# Minibinder mutations against a Paenibacillus ADP-ribosylglycohydrolase family protein

The binder covers a mostly helical surface of an ADP-ribosylglycohydrolase family protein from Paenibacillus alginolyticus, where aliphatic and aromatic side chains lie among histidines, an asparagine and exposed loop backbone. The 86-residue minibinder meets this surface with two helices and their neighboring loops.

Target sequence, possibly a single domain of the protein: MAWREASNSHVKNGIYGEMCVSAMMAAAAVTADIETIVIAGLTEIPEKSRLAEDIYRIIAWKKETISWEDAIDRIHQQYDEESPLHWCHTNANAMIVALGFLFEINP

Starting binder sequence: MPQENKNRLVRVLRLQIEASKYYRKRIRALPSFKGFVRSARGALGEYLRVARLAGDPRFDELVEEFERLVEEMERDVEERERRARQ

None of these binders has been made or tested, and all structures and outcomes are computed. Each mutant is built on the current lead, meaning the best design so far, and compared with it. Mutations are always in the binder, and target residues are identified as such.

## 1. L15→R and G35→S

This variant seems, from the prediction, to bind about as strongly as the current lead. L15, in helix 1, lies against target W68, L99, G100 and I105, while arginine reaches only W68. Its long aliphatic stem may partly stand in for leucine. Position 35, in helix 2, grazes target T90 as either glycine or serine. Neither mutation is kept.

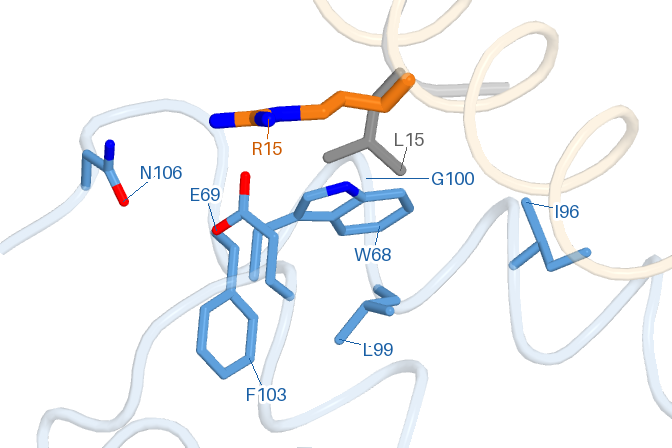
L15→R near target W68, L99 and G100, with the old side chain in gray, the new one in orange and target residues in blue. Only one of the repeated predictions is pictured each time, with dashes for its possible hydrogen bonds; the discussion ignores those that don't recur across predictions.

## 2. N5→I and Y22→K

The binder bearing these mutations is predicted to engage the target far less tightly than the current lead. In helix 1, N5 hydrogen-bonds to the backbone of target A28 and A29, and Y22 rests on target I72 and D73, hydrogen-bonding to the latter. An isoleucine side chain cannot make such bonds, and lysine lacks the ring. The mutant has no reliable modelled placement, so its contacts cannot show which loss matters. Both mutations are dropped.

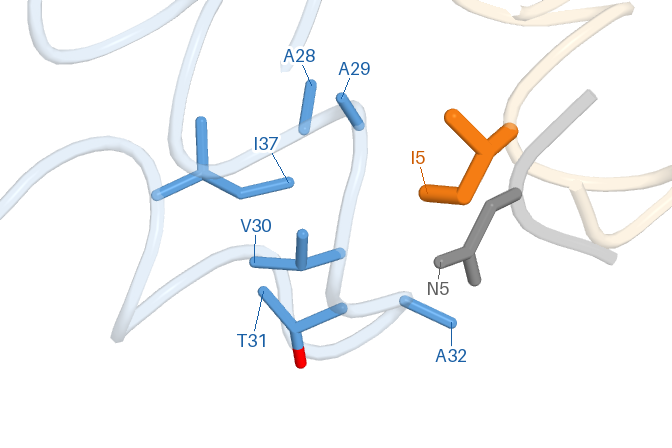
N5→I beside the target stretch from A28 to A32.

## 3. A40→K

As a variant of the current lead, A40→K is a weaker predicted binder. A40, in helix 2, only brushes target N93, and lysine hydrogen-bonds to it. However, the binder settles differently: R8 loses its bond to the backbone of target A32, and V12 leaves target F101. The new bond apparently does not pay for this rearrangement, and alanine stays.

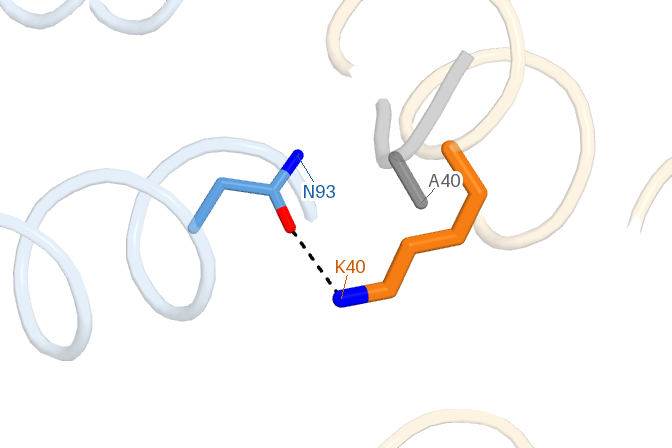
A40→K next to target N93.

## 4. F36→N

With F36→N in place, predicted binding is weaker than for the current lead. F36, in helix 2, covers target A92, N93 and I96, and its backbone hydrogen-bonds to N93. Asparagine gives these up and touches target H89 instead. A small polar side chain probably cannot replace the ring's broad nonpolar face, so phenylalanine is retained.

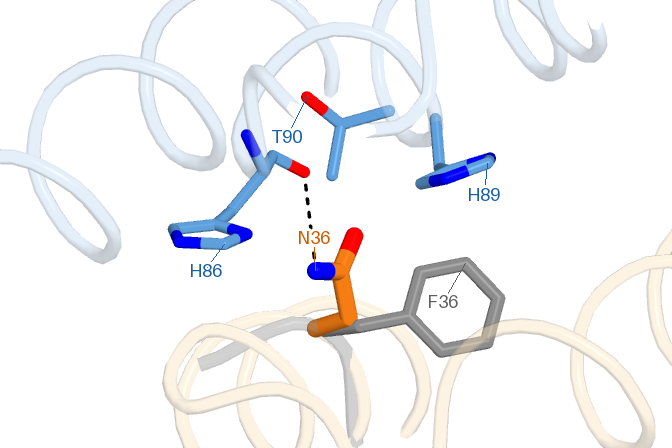
F36→N near target H86, H89 and T90, with the old binder superposed on the new pose.

## 5. E46→L

The E46→L variant seems to bind less strongly than the current lead in the model. E46, in helix 2, contacts target V21 and S22 and hydrogen-bonds to the serine. Leucine keeps only V21, perhaps because its branched, nonpolar bulk fits poorly beside the hydroxyl. The mutation is not carried forward.

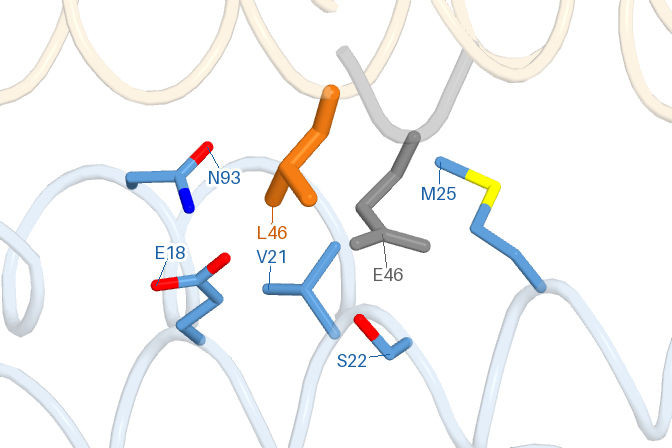
E46→L facing target V21, S22 and M25.

## 6. L9→R and P31→A

The binder bearing this pair is expected to engage the target much less tightly than the current lead. L9, in helix 1, sits lightly against target M25, A28 and F101. Arginine presses on M25, bringing a charge into nonpolar surroundings, which is a plausible cost. P31 makes no lasting target contact and alanine just skims target H10, but removing proline could alter helix 2 itself. Both mutations are discarded.

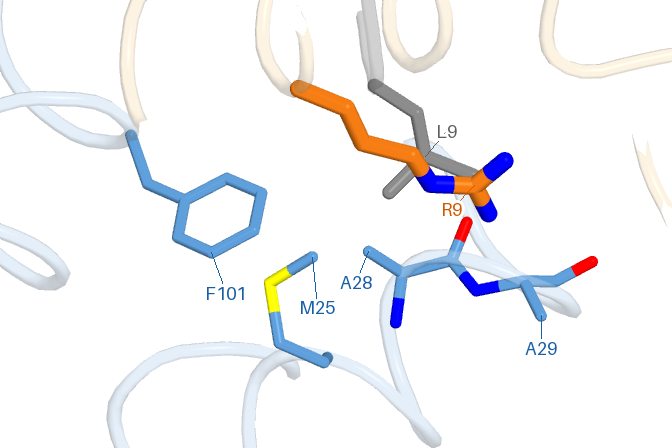
L9→R among target M25, A28, A29 and F101.

## 7. L15→Y and F36→Y

As a variant of the current lead, this double mutant is a far weaker predicted binder. Y15 adds target I72 and I96 to leucine's contacts, while losing G100. Y36 moves from target N93 and I96 toward H89 and loses the backbone hydrogen bond. Either hydroxyl could be awkward against a largely nonpolar surface, though their effects cannot be separated. The lead is unchanged.

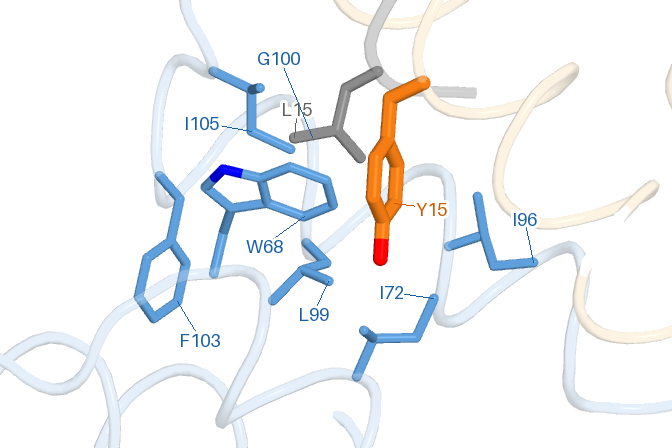
L15→Y beside target W68, I72, I96, L99 and I105.

## 8. A19→D

With A19→D in place, computed binding is about the same as for the current lead. A19, in helix 1, contacts target W68, I72 and I96. Aspartate keeps I96 and hydrogen-bonds to target H76, while the binder repositions and L15 leaves target L99 and G100. The polar gain may roughly offset the lost packing. The mutation is not adopted.

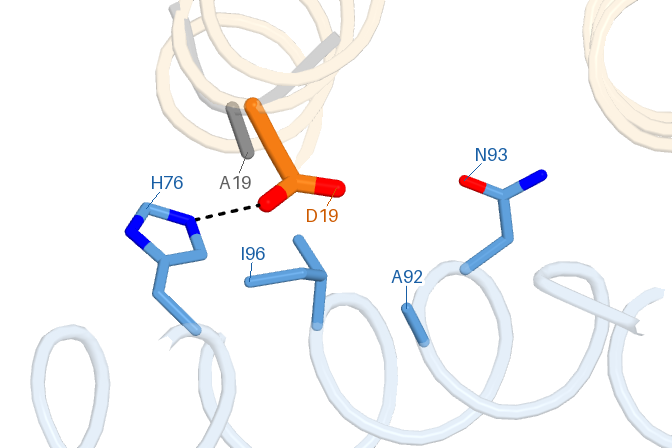
A19→D near target H76 and I96, with the old binder superposed on the new pose.

## 9. L15→F and E46→A

This variant is predicted to bind more strongly than the current lead. F15 keeps leucine's contacts with target W68, L99, G100 and I105 and adds I96, so a larger, wholly nonpolar ring appears to suit this patch. A46 gives up the hydrogen bond to target S22 and touches M25. Neither mutation is tested alone, so the gain belongs to the pair, and both enter the lead.

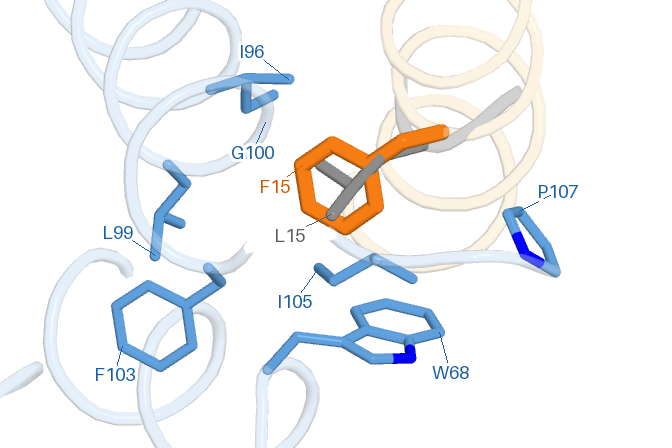
L15→F against target W68, I96, L99, G100 and I105.

## 10. F36→L and A40→N

The binder bearing these mutations is modelled to engage the target far less tightly than the current lead. L36 touches target H76 and A92 but loses N93, I96 and the backbone bond. N40 hydrogen-bonds to target N93, while binder Y23 loses its bond to target H89. As with K40, a new bond to N93 accompanies a poorer outcome, though the missing ring may also be responsible. Neither is kept.

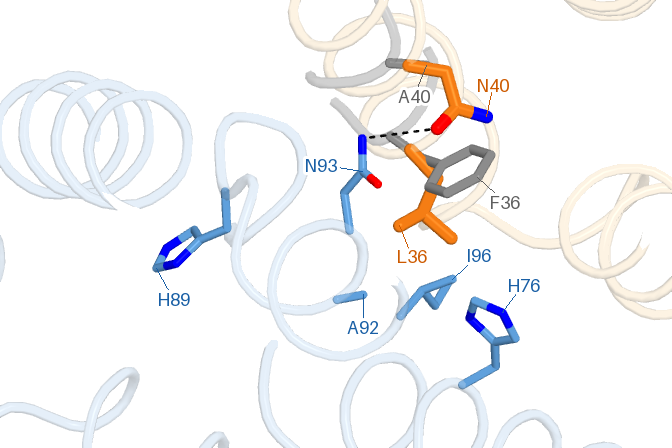
F36→L and A40→N around target H76, A92, N93 and I96.

## 11. F15→D and G35→A

As a variant of the current lead, this pair gives a much weaker predicted binder. D15 holds none of phenylalanine's contacts with target W68, I96, L99, G100 and I105. Position 35 still only grazes target T90. The likelier cause is aspartate, which is charged and, unlike arginine, has no long stem to lay against the patch. Both mutations are rejected.

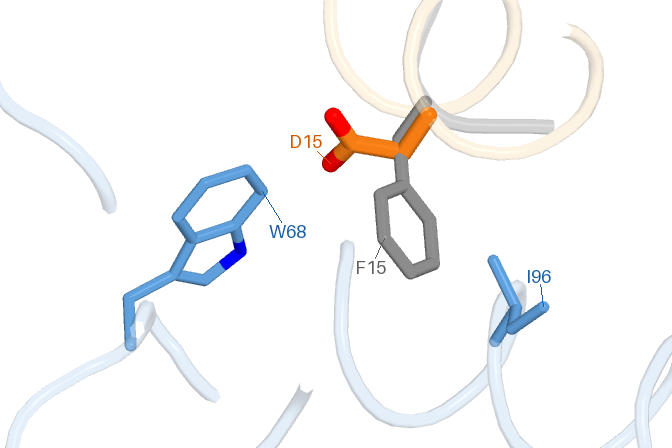
F15→D near target W68 and I96, with the old binder superposed on the new pose.

## 12. R11→F

With R11→F in place, binding is expected to be weaker than for the current lead. R11, in helix 1, leans on N106 in the target's terminal loop. Phenylalanine meets target E104 instead, and binder R14 loses target P107. This polar, acidic edge probably suits a flexible cation better than a ring, and arginine stays.

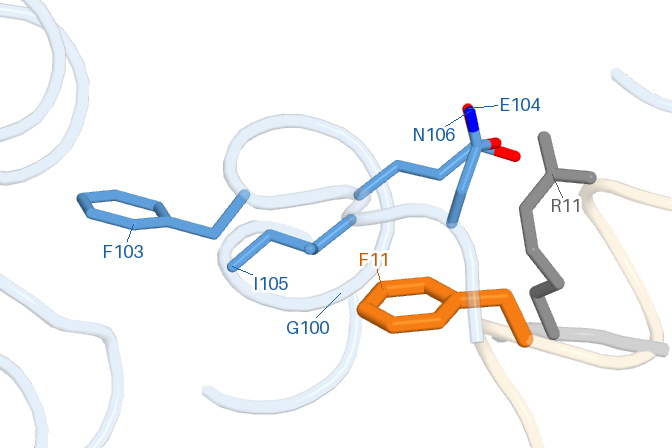
R11→F alongside target E104, I105 and N106.

## 13. E18→N

The E18→N variant seems, by prediction, to bind about as strongly as the current lead. Binder E18, in helix 1, only skims target W68 in this lead, and asparagine has no persistent contact. There is apparently little here to lose. The mutation is not taken up.

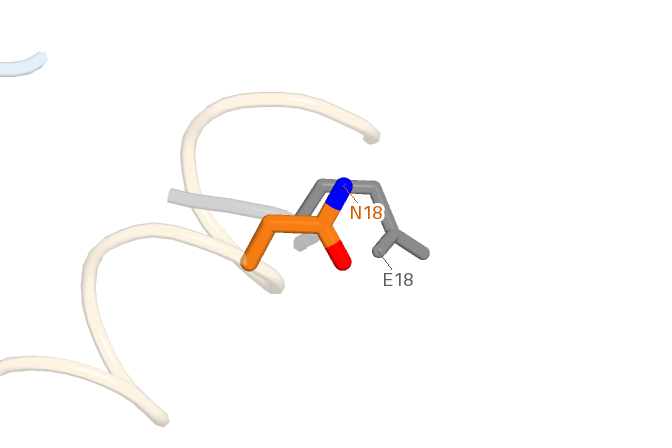
E18→N, with no target residue close enough to be drawn.

## 14. Y22→K and L53→P

The binder bearing these mutations is predicted to engage the target about as tightly as the current lead. Y22 contacts target W68, E69, I72 and D73, hydrogen-bonding to D73, and lysine retains none of this. Proline in helix 2 removes L53's faint contact with target A29. The contacts do not explain why these losses are tolerated. The result casts suspicion on N5→I in mutant 2, although the background differs. The lead stays as it is.

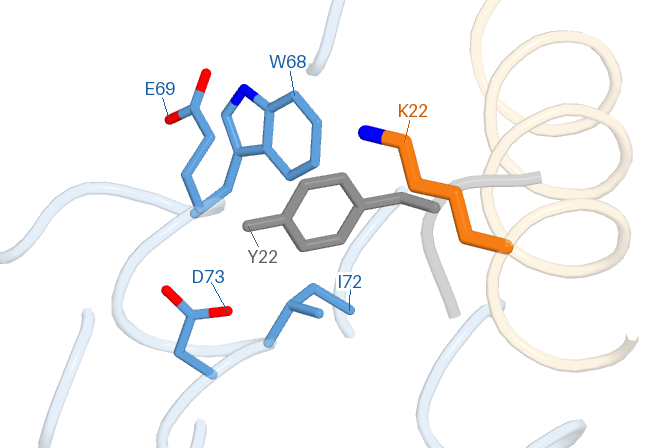
Y22→K opposite target W68, E69, I72 and D73.

## 15. N7→D and R26→N

As a variant of the current lead, this double mutant is a stronger predicted binder. Position 7, in helix 1, stays clear of the target as either residue. Further along that helix, N26 gives up arginine's salt bridge with target D73 and its contact with H76. Elsewhere, R8 gains a salt bridge with target E104, R11 reaches target I105 and F15 reaches target I72. The benefit may therefore be indirect, through the seating of helix 1. Both mutations are carried forward.

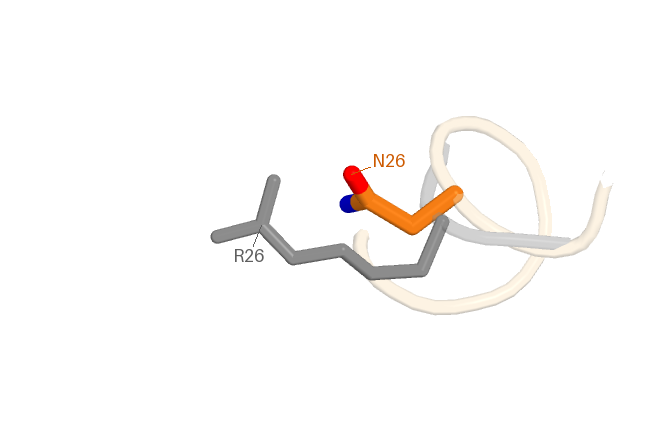
R26→N, with the old binder superposed on the new pose and no target residue near enough to draw.

## 16. N5→R

With N5→R in place, modelled binding is about the same as for the current lead. N5 in this lead only brushes target residues A28 to A32. Arginine hydrogen-bonds to the backbone of A29 and lies along A29, V30 and T31, while binder E4 loses target A32. The exchange appears to be even, and asparagine is retained.

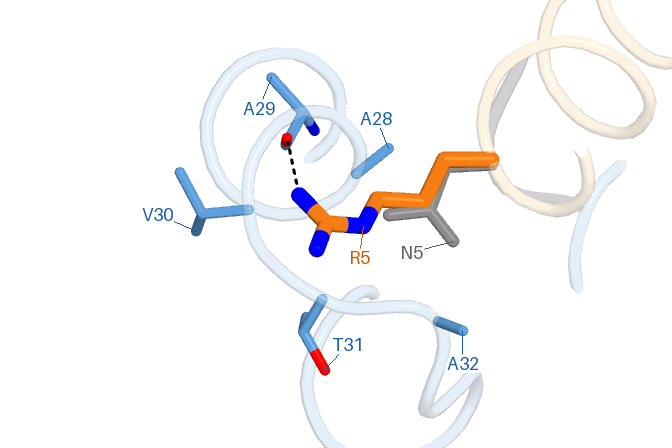
N5→R along target A28, A29, V30, T31 and A32.

## 17. A19→M

The A19→M variant is predicted to bind more strongly than the current lead. Alanine here touches only target I96, whereas methionine spans I72 and I96. Its flexible, nonpolar chain probably fills space between the two isoleucines. Binder P2 also gains contacts with target V30, T31 and A32. M19 joins the lead.

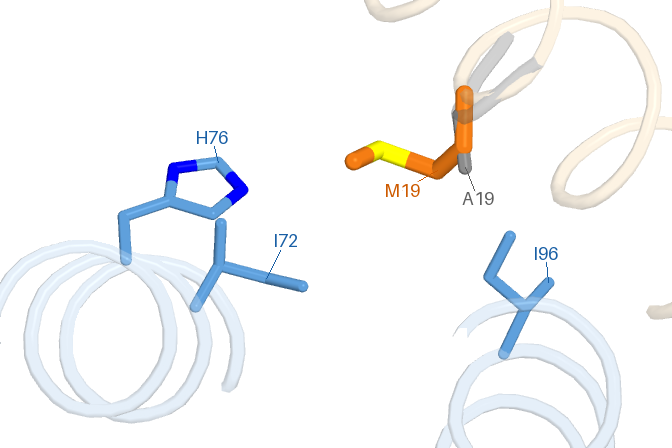
A19→M near target I72, H76 and I96.

## 18. F15→Y and M19→D

The binder bearing this pair is computed to engage the target far less tightly than the current lead. Y15 hydrogen-bonds to target H76 and keeps W68, I72 and I96, but leaves L99, I105 and P107 as the binder moves. D19 loses both isoleucines and only grazes H76. Aspartate was tolerated in place of alanine, so the cost may come from losing methionine's packing, from the tyrosine, or from both. Neither is kept.

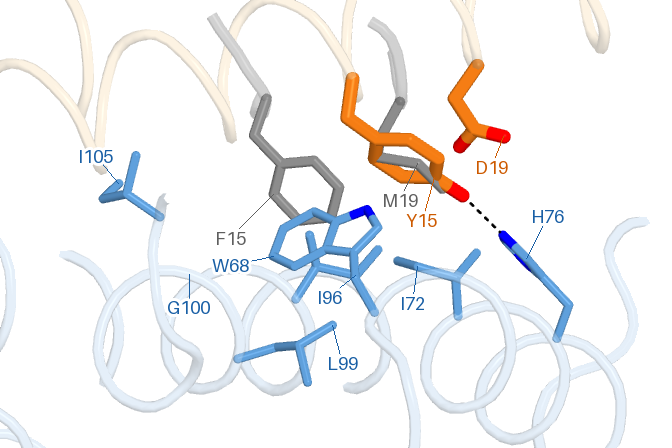
F15→Y and M19→D among target W68, I72, H76 and I96.

## The final design

The best design is mutant 17, which carries N7→D, L15→F, A19→M, R26→N and E46→A. It is predicted to bind far more strongly than the starting design, with a confidently modelled interface.

Final binder sequence: MPQENKDRLVRVLRFQIEMSKYYRKNIRALPSFKGFVRSARGALGAYLRVARLAGDPRFDELVEEFERLVEEMERDVEERERRARQ

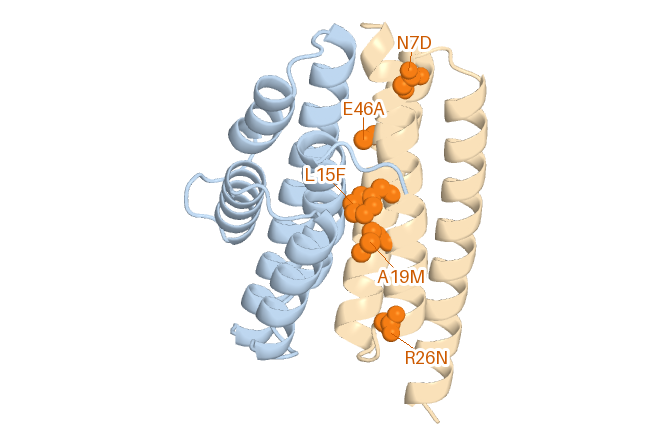
The final complex, with the target in pale blue, the binder in pale orange and side chains that differ from the start as orange spheres.

## What this target wants from a binder

The predictions favor nonpolar side chains over target W68, I72, I96, L99 and I105, supplied by binder F15 and M19. Methionine's benefit is seen in isolation, while phenylalanine's is inferred from paired mutations. They also favor keeping F36 against target H89, A92 and N93, since every mutant replacing it fares worse.

Around this core, the modelled interface uses hydrogen bonds from binder Q16 and S39 to target N93, and from N5 and R8 to the target backbone between A28 and A32. R8 and R11 pair with target E104, and L9 and V12 supply nonpolar contact with target F101. Alanine is the preferred residue tried at position 40, and is accommodated at 46. Positions 18 and 22 appear more forgiving, and the salt bridge from R26 appears dispensable.

The predictions argue against lysine at 40, leucine at 46 and phenylalanine at 11. With less certainty, because they come in pairs, they also disfavor aspartate or tyrosine at 15, arginine at 9 and isoleucine at 5. On this surface, a new hydrogen bond brings no predicted gain when it displaces nonpolar packing.